Mutating a nanobody against TsaE

The target is the tRNA threonylcarbamoyladenosine biosynthesis protein TsaE from Pseudomonadota: MEGEYLVRDASETQALGQSFAAVVTAPAMIHLQGDLGAGKTTFIQGMVRGFGTDVAVLSPTYTLVEEYTTKKGRVHHLDLYRISGPEEVESLGLRDRCGPEDIVLIEWPDRGGQAVPIPTWKVSLEYLDTGRSVSIAKTRE

The starting nanobody, numbered sequentially rather than by an antibody scheme, is: QLQLVESGGGLVQAGGSMRLSCAASRNIDKYSVGWHRQAPGKQRELVAKIGRDTLIYADSVKGRFTISRDNTKNTVYLQMNSLKVEDTAVYYCAARNRRDFTRYWGQGTQVTVSS

Predicted complex (target, then binder):
Amino acid sequence: MEGEYLVRDASETQALGQSFAAVVTAPAMIHLQGDLGAGKTTFIQGMVRGFGTDVAVLSPTYTLVEEYTTKKGRVHHLDLYRISGPEEVESLGLRDRCGPEDIVLIEWPDRGGQAVPIPTWKVSLEYLDTGRSVSIAKTRE
Amino acid sequence: QLQLVESGGGLVQAGGSMRLSCAASRNIDKYSVGWHRQAPGKQRELVAKIGRDTLIYADSVKGRFTISRDNTKNTVYLQMNSLKVEDTAVYYCAARNRRDFTRYWGQGTQVTVSS
């Protein structure tokens, strides 16, 4: 699944996220990078659907965390865009979300500094004139 | 720790050609290297990218622009043909480590296409 992909719209972005979810197994720590509006949340919506849930997937930009029970485990979607600093990551209980059945998806991981664990996967989205370029890399086993 | 220096920008008439160069301070085999552009008031966007096994072009430049790599010179080129006024922007070279996604940017070079 590692590589670089072209997605032309939200539907293709979600489909790629769903395909990526098929190769992800708990435990996993996944960092998503990209500018505001680059499609991180859309990609994650596809992933959560692919992990096996029919619940509507919401953006945690304001709530900071959304949780889903899925066929592949408990999925934690964090969005660190609005945090005040790394100390706020501790209040989100991130350490307790990194168990053997947990999959953690983090938007804006750099906002959390050293409080954010080293990822098992990285995903990066970049603007094109039409659509996005998506990069997927495995950073550790 | 990786330095990127762009060259080759300037003023050109519509329909003309220009070649941008991005010289890296060391070997770039572990990097995906690309050209981005930013016109005034617009978001920076990927124009072309050369990775290990992939070439990506924005739809607006397909058939007109060609990205290439010379590994002996640690240099990536953007050959721009059939230039349009809409291609006017600052062009940035970027290299990203394919494993850890560490990214380095050049300073940018202005391309101005006059009608």

Every structure and outcome here comes from prediction, and none from measurement.

Q: The nanobody's F101, in CDR3, lies against target strand residues K122, V123, S124, S135, I136 and A137. If the starting design acquires F101V, which way does predicted binding move?

A: Downward, most likely. The variant cannot be placed reliably on the target. Valine is short and branches close to the backbone, so it may not reach across this patch. The starting sequence remains the working design.

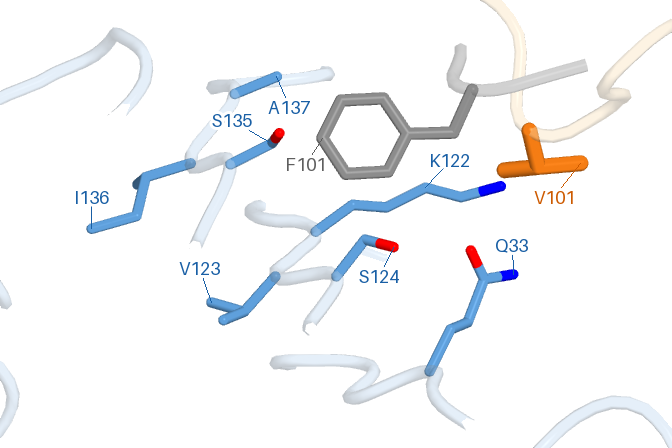
F101V laid onto the earlier pose near target K122, V123, S135 and A137, with the old side chain gray, the new one orange and target residues blue. Only one of the repeated predictions is pictured each time, with dashes for its possible hydrogen bonds; the text goes by what most predictions agree on, which may be fewer bonds.

Q: R96, in CDR3, hydrogen-bonds to target S124 and S135 and forms a salt bridge with target E126, while F101 covers the neighbouring patch. How do R96N and F101N together affect the bound state?

A: It is predicted to be destabilised, and both mutations are dropped. No dependable pose emerges. Losing the hydrophobic ring is a plausible cause, but the effects of the two mutations cannot be separated.

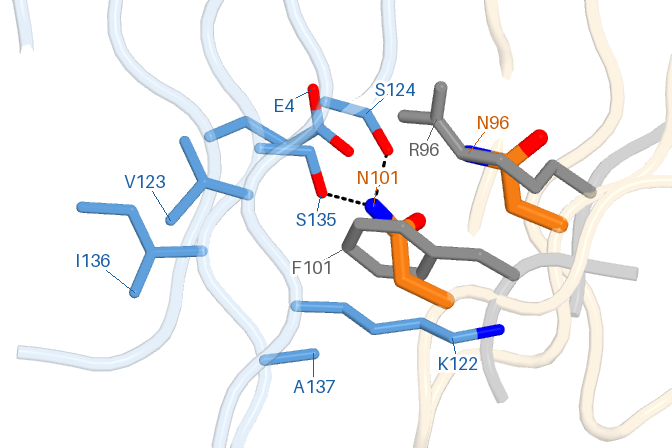
R96N and F101N with target K122, S124, S135 and A137.

Q: I56, in CDR2, rests against target L128, and R99, in CDR3, only grazes target A137, K138 and T139. What is the call on I56L with R99D: keep, cut or indifferent?

A: Cut; predicted binding is far worse. The model finds no convincing complex, leaving it open whether the altered branching at 56, the charge reversal at 99 or both are responsible.

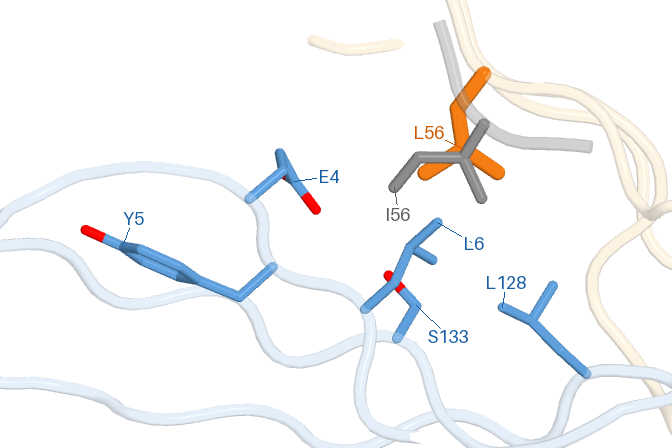
I56L with target E4, Y5, L6, L128 and S133.

Q: R96 still bonds to target S124, S135 and E126, and F101 still covers the patch around target V123. If the working design acquires R96Y and F101D, where does binding go?

A: Probably nowhere; the prediction is about level, and the working design stands. The pose shifts, however. Y96 only brushes target E126, while D101 hydrogen-bonds to target H31, lies against target P109 and D110, and bonds through its backbone to target Q33. The nanobody's K49 loses its links to target E126 and S133, but its R44, N97 and R98 gain links to target D35, K122 and K138, respectively. These gains may offset the losses.

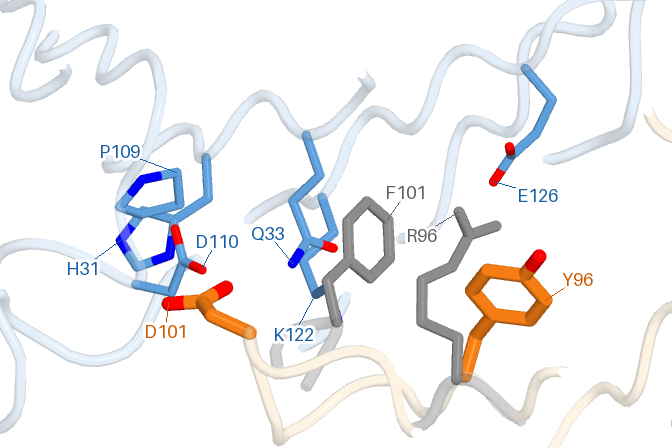
R96Y and F101D, with the old binder laid onto the new pose, near target H31, Q33, P109, D110 and E126.

Q: A58, in CDR2, makes glancing contact with target L128 and D129. How would you characterise the impact of A58V on the bound state?

A: The modelled complex is greatly destabilised, so alanine stays. There is no trustworthy pose to inspect. The nanobody's adjacent D59 and S60 hydrogen-bond to the target loop at D129 and T130, and a bulkier side chain may crowd that close approach.

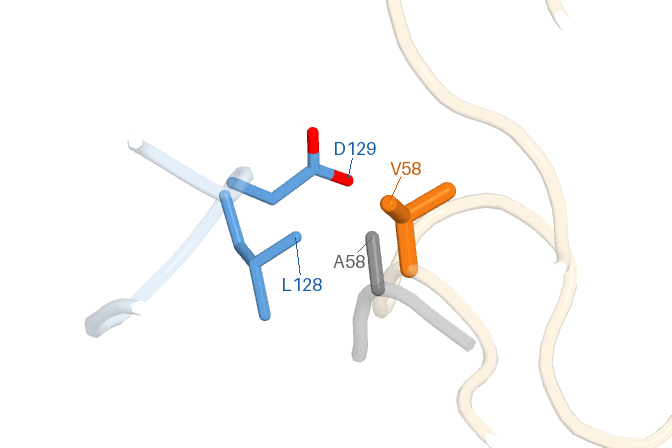
A58V with target L128 and D129.

Q: F101 spans target K122 to S124 and S135 to A137. Is F101L one to keep, one to cut or a matter of indifference?

A: Keep; predicted binding improves, and this becomes the working design. L101 packs against target K122, V123, S135 and A137, while the nanobody's R96 loses its hydrogen bond to target S135. The contacts alone do not explain the gain. Leucine reaches farther than valine and may settle onto the strands more easily than a rigid ring.

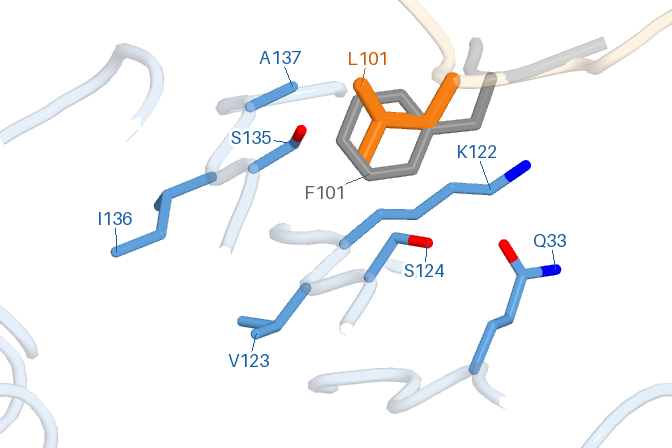
F101L with target K122, V123, S135 and A137.

Q: R99 sits at the fringe of target A137, K138 and T139. Suppose the working design acquires R99N: which direction does binding take?

A: Probably neither; it is computed to stay flat, and R99 is retained. N99 skims the same residues, which suggests that the positive charge here contributes little.

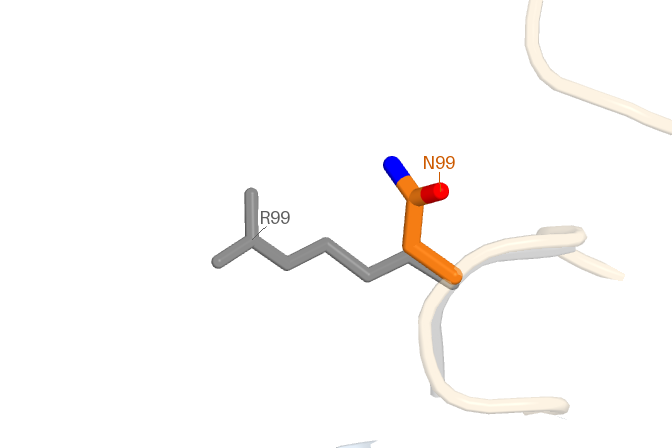
R99N, with no target residue close enough to be drawn.

Q: K49, in CDR2, forms salt bridges with target E4 and E126 and a hydrogen bond with target S133. D100, in CDR3, bonds through its backbone to target K122. What do K49V and D100N do to the bound state?

A: It is predicted to be severely destabilised, and neither mutation is carried forward. No reliable pose is found. Removing a positive charge from between the target's glutamates could be costly, though neutralising D100 may matter too.

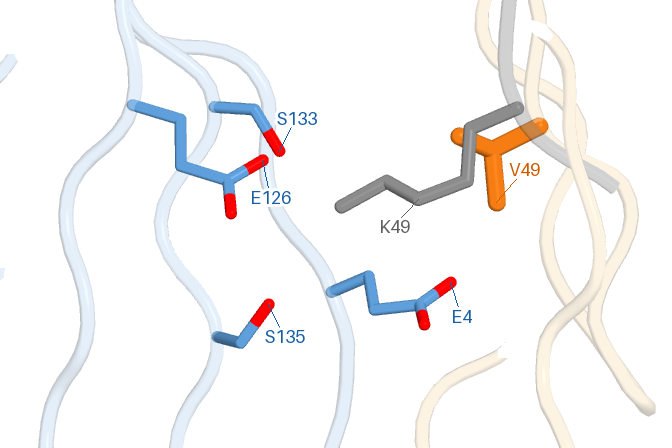
K49V with target E4, E126, S133 and S135.

Q: In CDR3, R98 lightly touches target E4 and A137, while R103 leans on target E126 and forms a salt bridge with it. Keep, cut or indifferent on R98V with R103K?

A: Keep; binding is expected to improve, and both join the working design. K103 preserves the salt bridge, and V98 just brushes target A137. Trimming long, flexible arginines at little cost in contacts may help, but neither mutation can take the credit alone.

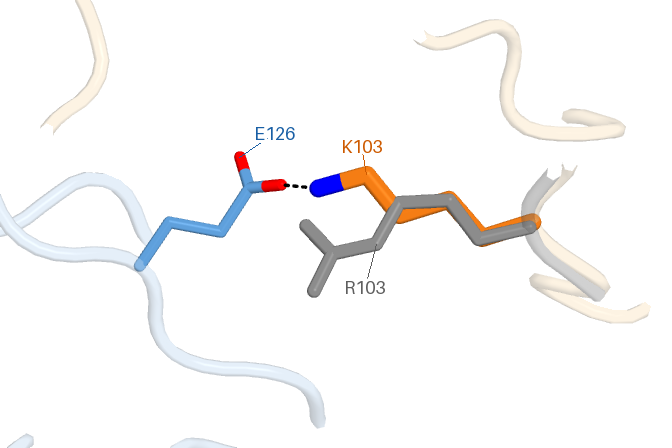
R103K with target E126.

Q: D100 contacts the target through a backbone hydrogen bond to K122. If the working design acquires D100Y, which way does binding move?

A: Steeply downward in the prediction, so D100 stays. Y100 retains the backbone bond and adds packing against target T139, so its contacts do not account for the loss. Aspartate may help shape the CDR3 loop, or its charge may suit the surroundings of target K122.

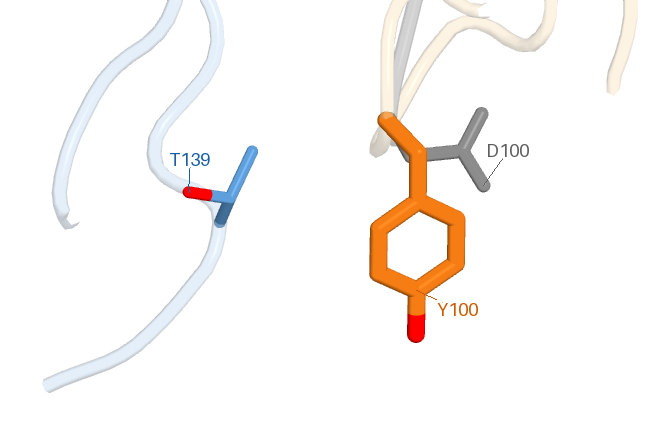
D100Y with target T139.

Q: In the working design, I56 now only skims target E4, L128 and S133. How does the bound state respond to I56L alone?

A: It is destabilised in the model, and isoleucine is retained. L56 packs against target L6, but the nanobody's S32 loses its hydrogen bond to target E4. Moving the side chain's branch point may disturb the local fit even though its size is unchanged.

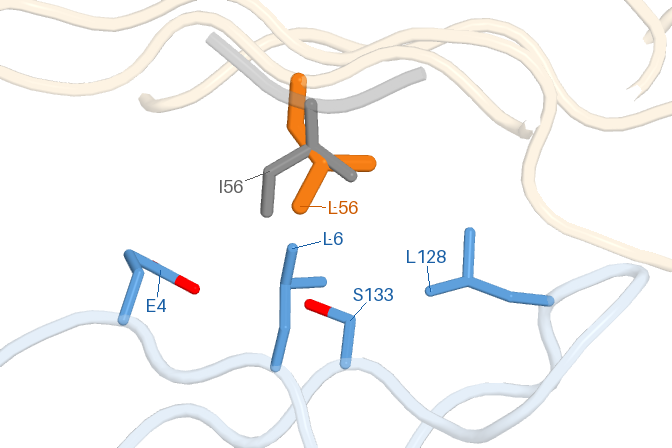
I56L with target E4, L6, L128 and S133.

Q: D100 has its backbone bond to target K122, and L101 sits on target K122, V123, S135 and A137. What is the call on D100I with L101F?

A: Cut; computed binding worsens greatly, with no credible pose. This design undoes the favourable change to leucine and also removes the aspartate, so both mutations may contribute.

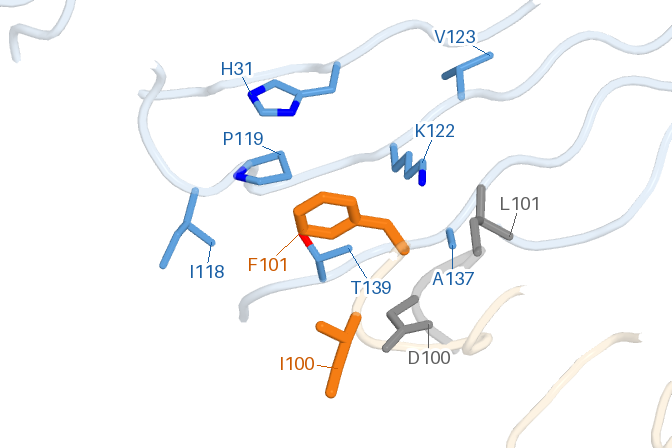
D100I and L101F with target H31, K122, V123, A137 and T139.

Q: K103 forms a salt bridge with target E126. Were the working design to acquire K103T, where would binding go?

A: Probably nowhere; the prediction hardly changes, and K103 stays. T103 gives up the bridge and only grazes target Q33. The nanobody's R96 gains contacts with target E126 and S135, and its D59 with target T130, while its S32 and K49 lose hydrogen bonds to target E4 and S133, respectively. The bridge seems dispensable when other residues engage that glutamate.

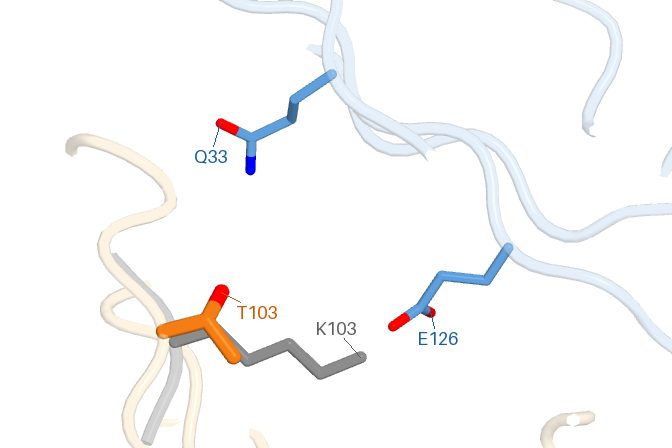
K103T with target Q33 and E126.

Q: R96 hydrogen-bonds to target S124 and pairs its charge with target E126. How would you characterise the impact of R96Q on the bound state?

A: It is predicted to be stabilised, and R96Q enters the working design. Q96 keeps the hydrogen bond without the salt bridge. The nanobody's L101 gains a backbone bond to target Q33 and its D59 packs against target T130, although links from K49 to target S133 and from D59 to target R8 disappear. With K49 and K103 already paired with target E126, a smaller, neutral side chain may relieve crowding of positive charge.

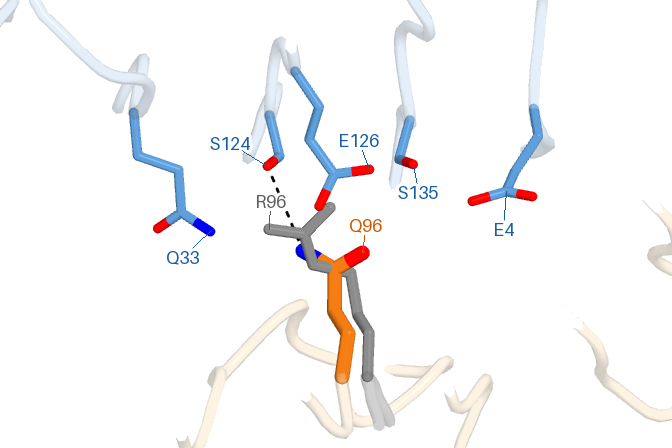
R96Q with target Q33, S124, E126 and S135.

Q: I56 now packs against target L6. Keep, cut or indifferent on I56S?

A: Cut; expected binding falls sharply. S56 makes no lasting contact with the target, and the nanobody's E45 and D59 lose their hold on target Y127 and T130, respectively. A small polar side chain probably cannot replace isoleucine's hydrophobic support, and the effect appears to spread along the interface.

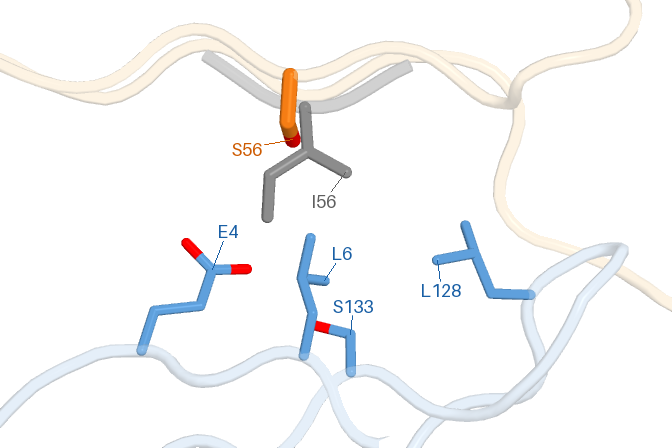
I56S with target E4, L6, L128 and S133.

Q: D100 still bonds through its backbone to target K122. If the working design acquires D100Q, which direction does binding move?

A: Far downward, according to the prediction, so aspartate is retained. Q100 makes the same backbone bond, leaving the loss unexplained by contacts. Since glutamine and tyrosine each fare badly alone, aspartate's charge or short length probably matters.

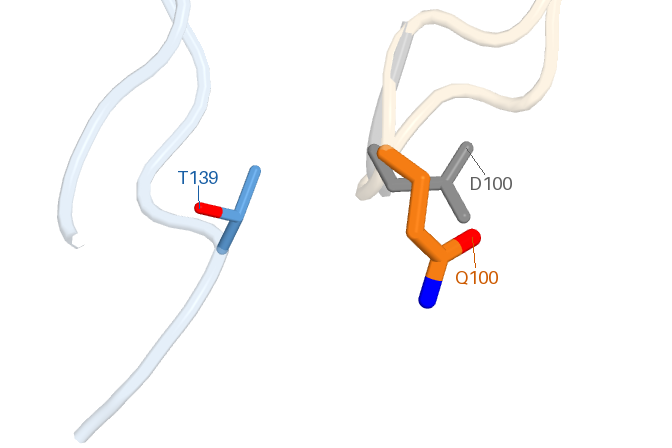
D100Q with target T139.

Q: K49 forms salt bridges with target E4 and E126. What does K49Y do to the bound state?

A: The computed complex is strongly destabilised, and lysine stays. The variant has no well-defined pose. Tyrosine is bulky and uncharged, and the result, like that of the design containing K49V, suggests that these glutamates need a positive partner here.

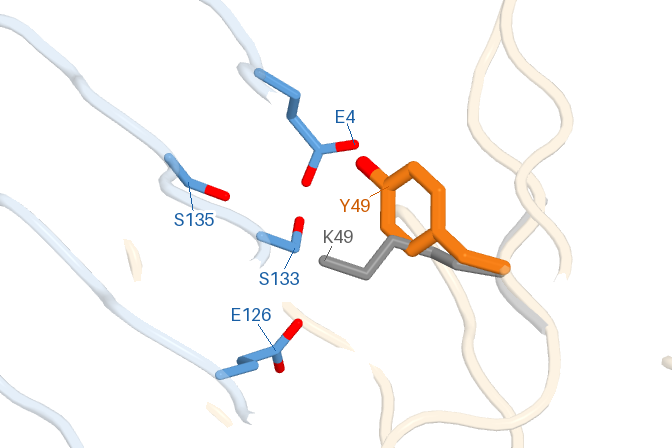
K49Y laid onto the earlier pose, with target E4, E126, S133 and S135.

The best design overall carries R96Q, R98V, F101L and R103K. It has a confidently modelled interface and is predicted to bind far better than the start. Its sequence is: QLQLVESGGGLVQAGGSMRLSCAASRNIDKYSVGWHRQAPGKQRELVAKIGRDTLIYADSVKGRFTISRDNTKNTVYLQMNSLKVEDTAVYYCAAQNVRDLTKYWGQGTQVTVSS

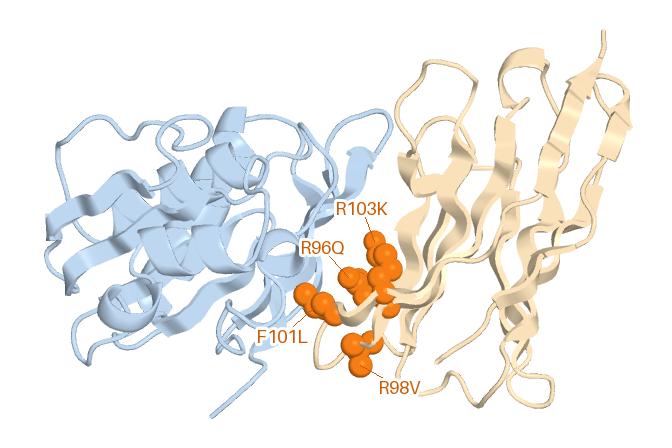
The whole final complex, with the target pale blue, the binder pale orange and the side chains that differ from the start as orange spheres.

The predictions favour a binder that covers TsaE's strands with a well-fitted hydrophobic side chain at 101, where leucine does better than phenylalanine and valine does worse. They also favour lysine at 49 between target E4 and E126, and isoleucine at 56 against target L6. More positive charge is not always better: neutral glutamine at 96, bonded to target S124, is preferred to arginine, and lysine and threonine fare alike at 103. Position 98 accepts valine, at least alongside K103, and position 99 accepts asparagine.

The nanobody's framework also carries the modelled interface, though no mutation tests it. H36 meets target E126, Q43, E45 and L46 gather at target Y127, with L46 pairing backbone to backbone, and D59 and S60 hold the target loop at D129 and T130. The predictions argue against enlarging the nearby A58 to valine, removing the charge at 49, putting leucine or serine at 56, or replacing D100, even when its backbone bond to target K122 survives.